# Nanobody side chains against an MxaD family protein

The target is an MxaD family protein from Bacteroidota, possibly a single domain of it.

Target sequence: MGNVSVTKSINVSAQSAWEELSSFKGIENYSPIAKSVTTGEGTGATRVCTMPDGAEIDEILNKVDNDNMHFQYAINSEPFPVTGYVSDVKVKPTGDNSCEITWACTYNSAEEVEANMNGLFGGFYNLIIDGLEGHLN

Starting nanobody (VHH) sequence: QLQLVETGGGLVKPGGSLRLSCVVSGFPLRFYPMAWVRQAPGKELEWVSSIDPLIGLTYYEDSVKGRFTISTDNAKNTLYLQMSSLKPEDTAVYYCARLDYDTNAIEYWGQGTQVTVSS

Computed backbone of the complex, before any changes:
């Protein structure tokens, strides 16, 4: 079982970060994703992300907890060589204009690809969090 | 079975161009950091260029910037190196490599293709 968790502090308010992330929209504005299209709002919303190479990643928002600034999403198994991917994203206030973001996932894969997938997901989460800080400031 | 097979090397005059190809089998290249590395006779292995194929980020050693372009065709599972303005110091065996995301260590590499730049 693969398990990734990235925690970073950024200089934006928790509310700003939460509103941007939990909308499940516009991720292309703060990540390497080339395009995203969201259908629906809140729990049960879906998002299709198009990577620069044209690969499409279909995501579904499993739950949104606004009170605890926590959402969970899953990826339909294509195109990644994983199954059961579930990600939890949490925002924690650390000051009036600062917060801590934790972006984590669990998944299943063949043992020989697990280290690479940990690196890929962790690297991507780092890029998103840094990009979010840049986008909102 | 993992295989990386380089082709496209040859003899070229200074200022010329070559396109190297690396056909990958046994894994979907779009999910792995890939590189071109080279080794001149009697010298150590030298990193040339890297790509993260999924997000399209590319990196180049300073001496090849502006002359070499790394790219992929992820549907064909193929990595490319377009080389132009070639110089005698580019003479080497060029290897296609799969890297570890965290360490950048070479996990797998091919048999290489010879590039010779000579008058």
């Amino acid at each position: 079982m693969g398990n990734v968790s990235v925690t970073k502090s950024i200089n934006v308010s928790a509310q700003s970060a939460w509103e941007e992330l939990s909308s499940f929209k516009g991720i292309e504005n703060y990540s390497p994703i080339a395009k995203s299209v969201t259908t629906g709002e809140g729990t049960g919303a879906t998002r299709v992300c198009t990577m620069p190479d044209g690969a499409e990643i279909d995501e579904i928002l499993n739950k949104v907890d606004n009170d605890n600034m926590h959402f969970q999403y899953a990826i339909n198994s294509e195109p990644f060589p994983v199954t059961g991917y579930v990600s939890d994203v949490k925002v924690k206030p650390t000051g009036d204009n600062s917060c801590e973001i934790t972006w984590a996932c669990t998944y299943n894969s063949a043992e020989e690809v697990e280290a690479n997938m940990n690196g890929l997901f962790g690297g991507f989460y780092n890029l998103i969090i840094d990009g979010l800080e840049g986008h909102l400031n | 079975q993992l295989q990386l097979v380089e082709t496209g090397g040859g003899l070229v005059k200074p200022g010329g161009s070559l396109r190297l190809s690396c056909v990958v089998s046994g894994f979907p290249l779009r999910f792995y950091p890939m590189a071109w590395v080279r080794q001149a006779p009697g010298k150590e292995l030298e990193w040339v260029s890297s790509i993260d194929p999924l997000i399209g980020l590319t990196y180049y050693e300073d001496s090849v910037k502006g002359r070499f372009t790394i790219s992929t065709d992820n549907a064909k599972n193929t990595l490319y190196l377009q080389m132009s303005s070639l110089k005698p110091e580019d003479t080497a065996v060029y290897y296609c490599a799969r890297l570890d995301y965290d360490t950048n260590a070479i996990e797998y590499w091919g048999q290489g293709t010879q590039v010779t730049v000579s008058s």

The site on the target combines helical residues, including N116, G119, L120, F124 and L127, with strand residues such as M51 and A55. Loops contribute P32, P52, D53 and P79 to P81.

All structures here are modeled, and every verdict on binding is a prediction drawn from them rather than a measurement. Numbering is sequential along each chain and follows no antibody scheme. Every swap is in the binder, and each variant is built on and compared with the current lead, initially the starting design.

## CDR1 and CDR2

Problem: What does I55M do in CDR2?

Solution: It is expected to hurt, and is dropped. Binder I55 rests against target P32 and F124, whereas the variant has no reliable pose. Flexible methionine may fit this hydrophobic patch less snugly.

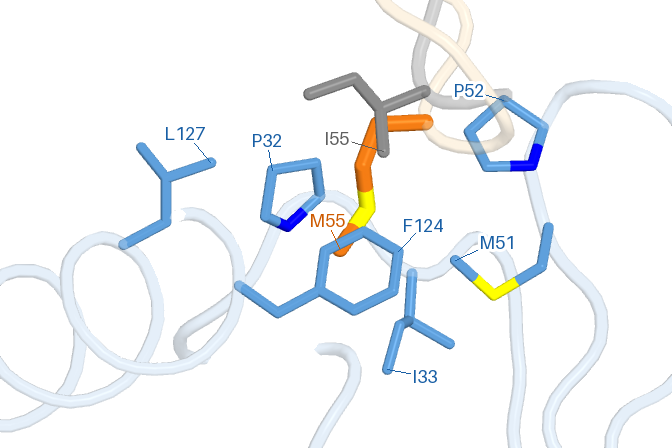
I55M is shown near target P32, M51, F124 and L127, with the old side chain gray, the new one orange and target residues blue. These views use one predicted model apiece and draw its polar contacts as dashes; only those that persist from model to model count as bonds in the text.

Problem: How does Y32E fare in CDR1?

Solution: The variant is expected to be a weaker binder, so Y32 stays. The tyrosine lies against target N116, and with glutamate the binder cannot be placed with confidence. The ring may supply packing that a charged chain cannot.

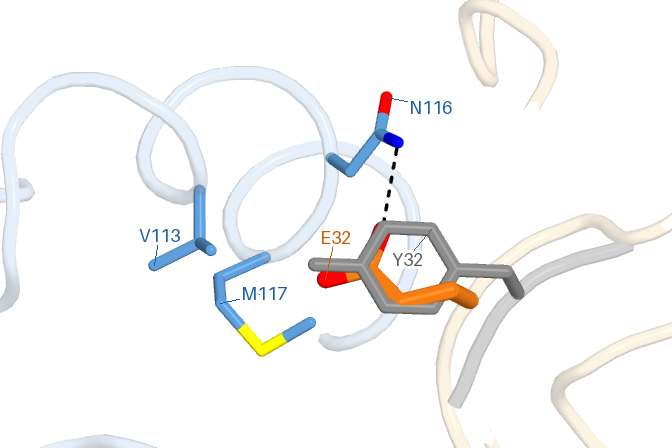
Y32E is shown beside target V113, N116 and M117.

Problem: What about the shorter acid, Y32D?

Solution: This swap is predicted to be very damaging and is also dropped. Again the pose is uncertain. Aspartate may be even less able than glutamate to cover target N116.

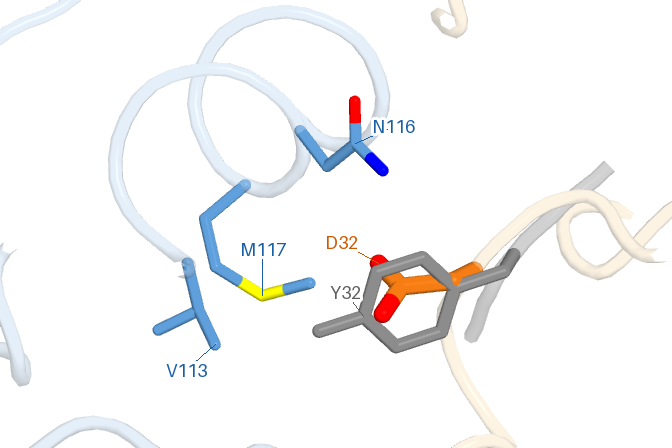
Y32D is shown with target V113, N116 and M117.

Problem: What happens when I55L and T58I come together?

Solution: The pair is predicted to be advantageous, and this variant becomes the current lead. Binder L55 keeps the contacts with target P32 and F124 and adds L120, while position 58 makes no lasting contact before or after. Broader hydrophobic packing is a plausible cause, but neither swap is tested alone.

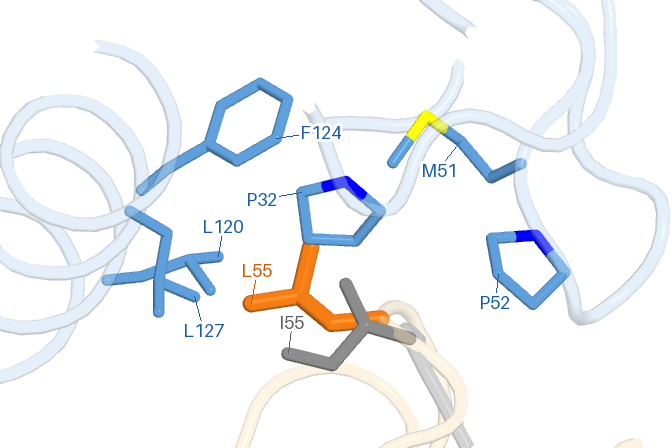
I55L is shown among target P32, L120 and F124.

Problem: How does D52N with L55F compare?

Solution: It is predicted to be tolerated, with no clear change, and the current lead stays. Binder F55 adds target M51 and L127 to leucine's contacts, and binder F31 reaches target M117. Meanwhile, binder N52 loses aspartate's faint touch on target L120. Extra contacts need not mean a gain, though the swaps could also offset each other.

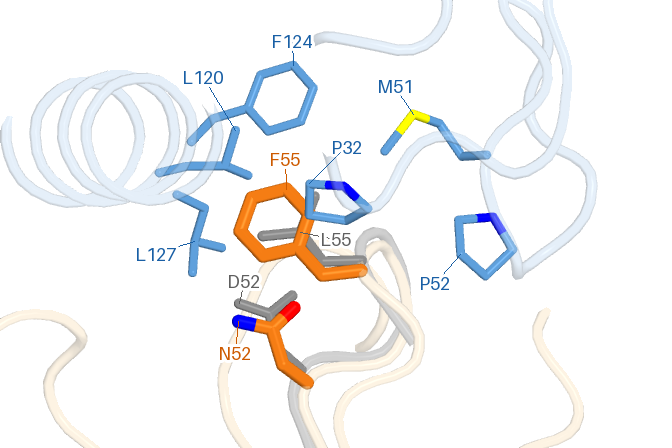
L55F and D52N are shown near target P32, M51, L120, F124 and L127.

Problem: What follows from F31D in CDR1?

Solution: A much weaker binder is expected, so F31 remains. It packs against target P79, F80 and P81 and shares a backbone hydrogen bond with target N116. The variant yields no dependable pose, probably because a small acid cannot replace a ring against this nonpolar loop.

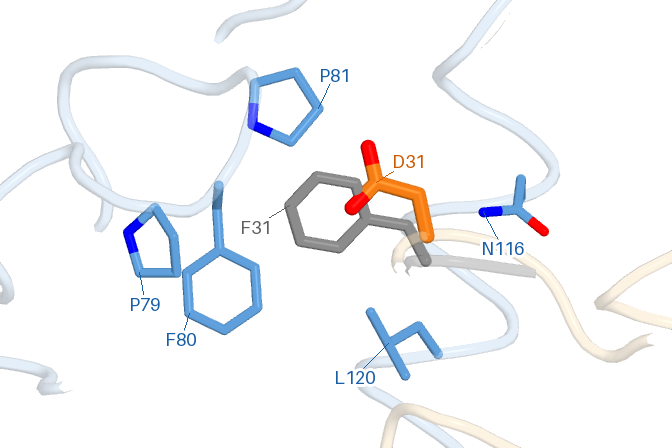
F31D is laid onto the earlier design's pose, near target P79, F80, P81 and N116.

Problem: What is the effect of L55K?

Solution: It is expected to hurt badly, and L55 is retained. Leucine sits among target P32, L120 and F124, while the lysine variant has no trustworthy placement. Burying a charge among these nonpolar groups is likely to be costly.

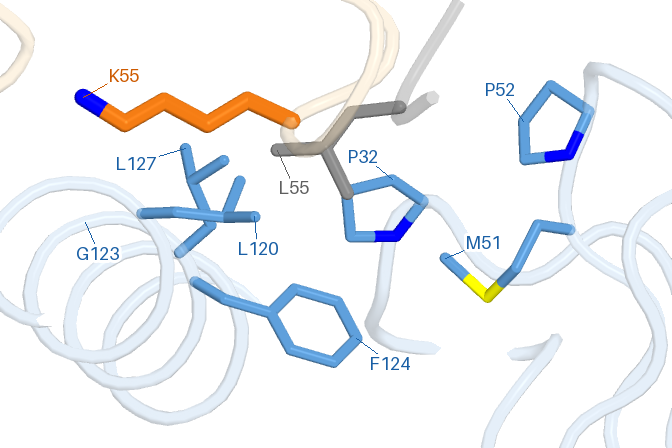
L55K is laid onto the earlier design's pose, near target P32, L120 and F124.

Problem: How does D52Q fare in CDR2?

Solution: This swap is expected to help and joins the current lead. Both side chains only graze target L120 in this comparison, so the contacts do not explain the gain.

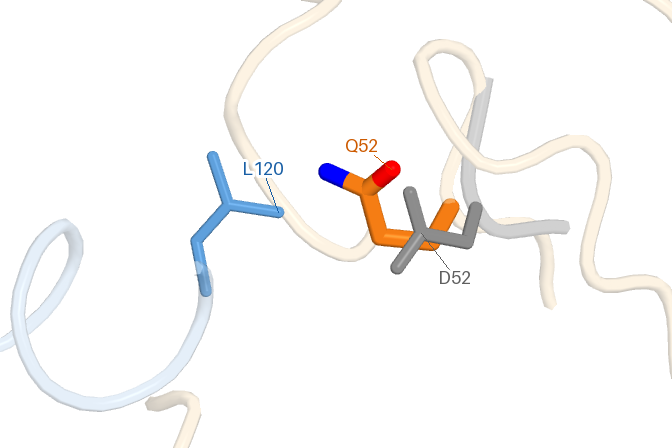
D52Q is shown beside target L120.

## CDR3

Problem: What does N104R change?

Solution: The swap is predicted to be tolerated, leaving binding about the same, and is not kept. Neither side chain steadily engages the target, which may be why the added charge matters little.

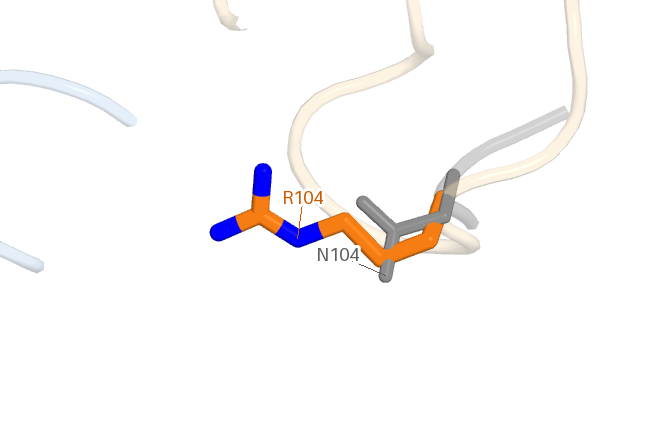
N104R is shown with no target residue close enough to draw.

## Side chains along CDR2 and CDR1

Problem: What comes of pairing L54F with L57D?

Solution: The pair is predicted to be highly damaging and is discarded. Binder F54 keeps leucine's contacts with target M51, F80 and L120 and adds target I57. Binder position 57 skims target L127 either way. Crowding by the ring or an acid beside a nonpolar residue could be responsible, and this variant cannot separate them.

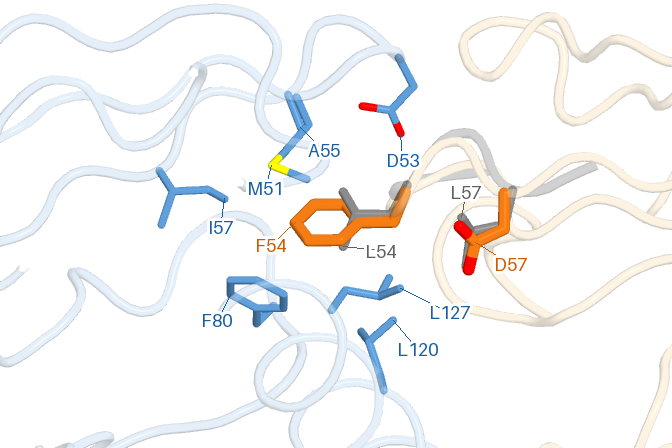
L54F and L57D are shown with target M51, I57, F80, L120 and L127.

Problem: What does P33I do in CDR1?

Solution: The variant is expected to be a stronger binder and becomes the current lead. Proline brushes target N116 and isoleucine makes no steady contact, so direct packing offers no explanation. Replacing proline might let the loop settle differently.

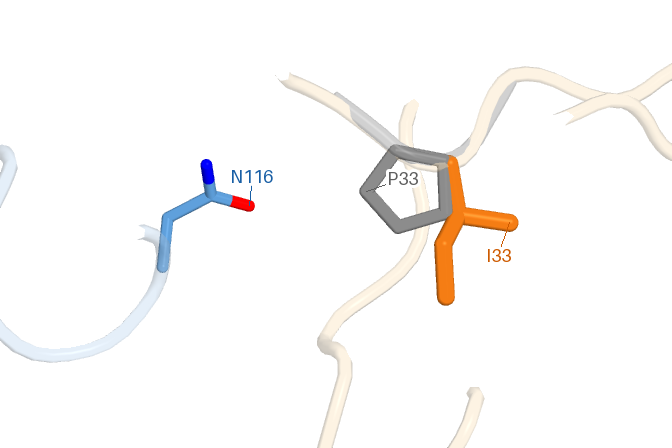
P33I is shown near target N116.

Problem: How does R30M compare?

Solution: It is expected to hurt greatly, so R30 stays. Arginine forms a salt bridge with target D53 and leans on target A55, whereas methionine merely rests against D53. Binder L55 gains contacts with target G123 and L127, but these apparently cannot make up for the lost charge pair.

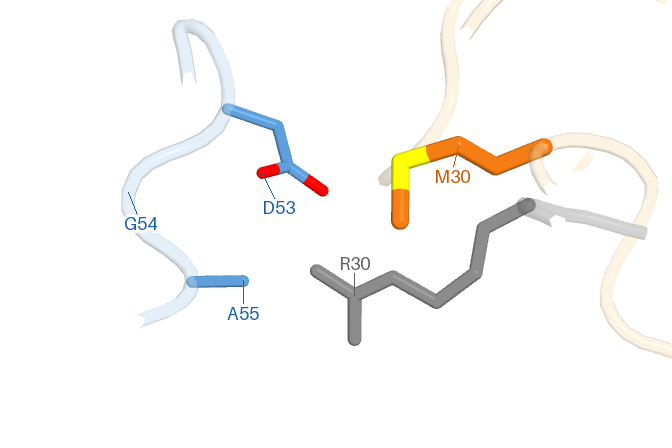
R30M is shown beside target D53, G54 and A55.

## CDR2 and CDR3

Problem: What happens with G56D and Y101V together?

Solution: A weaker binder is expected, and neither swap is kept. Binder D56 packs against target P52, which glycine only grazes. Binder V101 retains target N116 and G119 but loses tyrosine's contact with L120. The shorter reach may matter, as may replacing a flexible glycine with an acid.

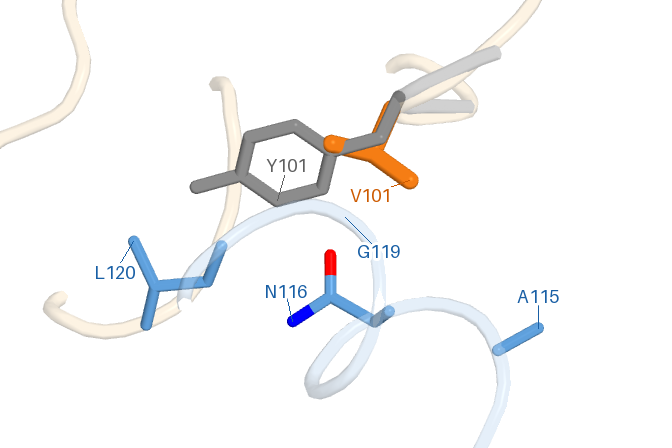
Y101V is shown with target N116, G119 and L120.

Problem: What does L54W do on its own?

Solution: It is predicted to be damaging, so L54 remains. Tryptophan keeps target M51, F80 and L120 and adds target A55, I57, P79 and F124. Binder L55 gains target G123 and L127, while binder Y101 trades its packing against target N116 and L120 for a hydrogen bond to the G119 backbone. The bulky ring seems to gain contacts at the expense of fit elsewhere.

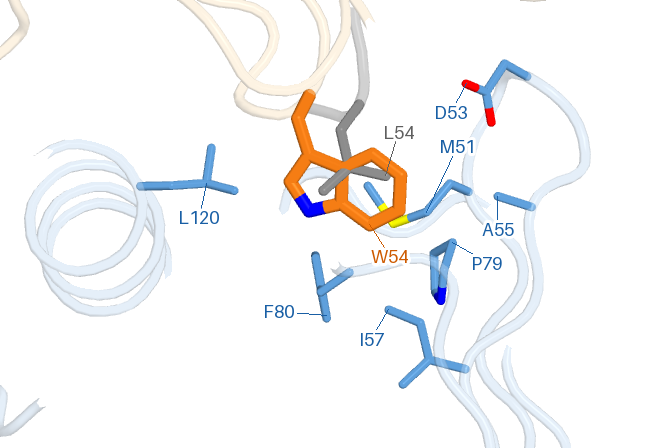
L54W is shown among target M51, A55, I57, P79, F80 and L120.

Problem: How do L54Y and Y101S fare together?

Solution: They are expected to hurt severely and are set aside. Binder Y54 adds target A55 and I57 to leucine's contacts, but binder S101 only skims target A115, N116 and G119. Binder positions 31 and 101 both lose target L120. Thinner packing on the helix is a likely cause, though neither swap can be singled out.

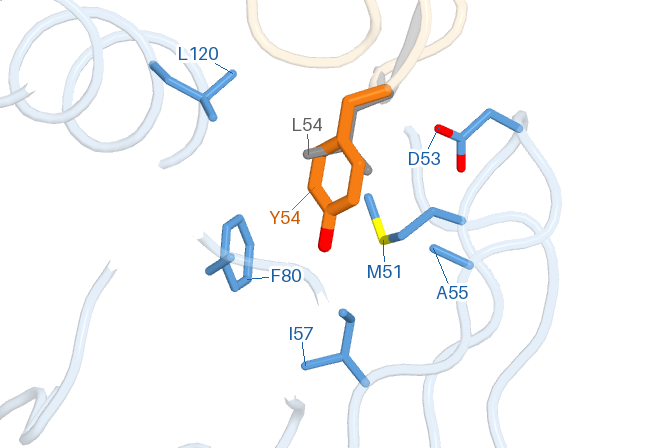
L54Y is shown with target M51, A55, I57, F80 and L120.

Problem: What results from L57Q with Y101G?

Solution: The variant is expected to be a much weaker binder, and the current lead stands. Binder L57 now packs against target L127, a contact glutamine loses. Binder G101 just grazes target N116, where tyrosine covers N116, G119 and L120. The pose shifts, bringing binder L54 onto target F124 and binder L55 onto target G123 and L127. Those gains apparently fail to compensate for the combined losses.

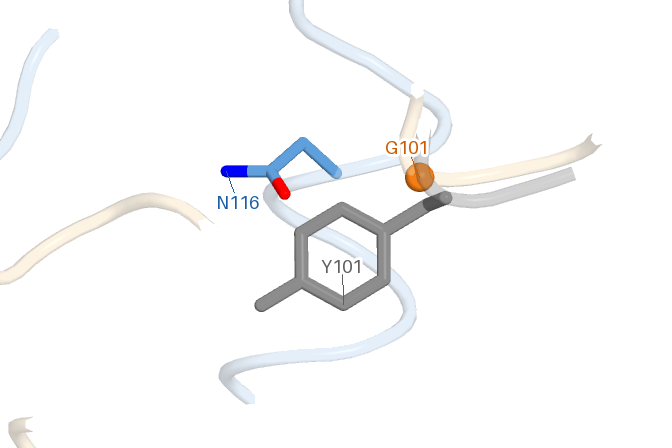
Y101G is shown near target N116, with the old binder laid onto the new pose.

## The whole interface

The best design overall carries P33I, D52Q, I55L and T58I. It is expected to be a much stronger binder than the start, and its interface is modeled with confidence.

Final sequence: QLQLVETGGGLVKPGGSLRLSCVVSGFPLRFYIMAWVRQAPGKELEWVSSIQPLLGLIYYEDSVKGRFTISTDNAKNTLYLQMSSLKPEDTAVYYCARLDYDTNAIEYWGQGTQVTVSS

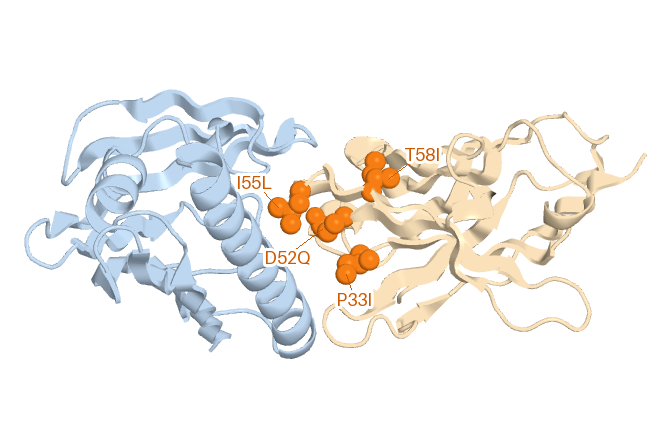
The final complex is shown with the target pale blue, the binder pale orange and the side chains that differ from the start as orange spheres.

The predictions favor a largely hydrophobic binding surface with a few polar anchors. In CDR2, binder L54 meets target M51, F80 and L120, binder L55 meets target L120 and F124, and binder L57 meets target L127. Aromatic rings suit three other binder positions: F31 against target P79 to P81 and L120, Y32 against target N116, and Y101 along target N116, G119 and L120.

Target D53 takes a salt bridge from binder R30 and a hydrogen bond from binder framework residue N74, which no variant tests. Binder Q52, which rests on target L120 in the final model, and binder I33 are also favored, for less certain reasons.

The predictions argue against acids at binder positions 31 and 32, lysine or methionine at 55, and methionine in place of the charged R30. Aromatic rings at 54 also fare poorly, although only tryptophan is tested alone. Small residues at 101 and polar ones at 57 look unfavorable too, on the evidence of paired swaps. Overall, the models favor matching each patch in size and chemistry over simply touching more of the target.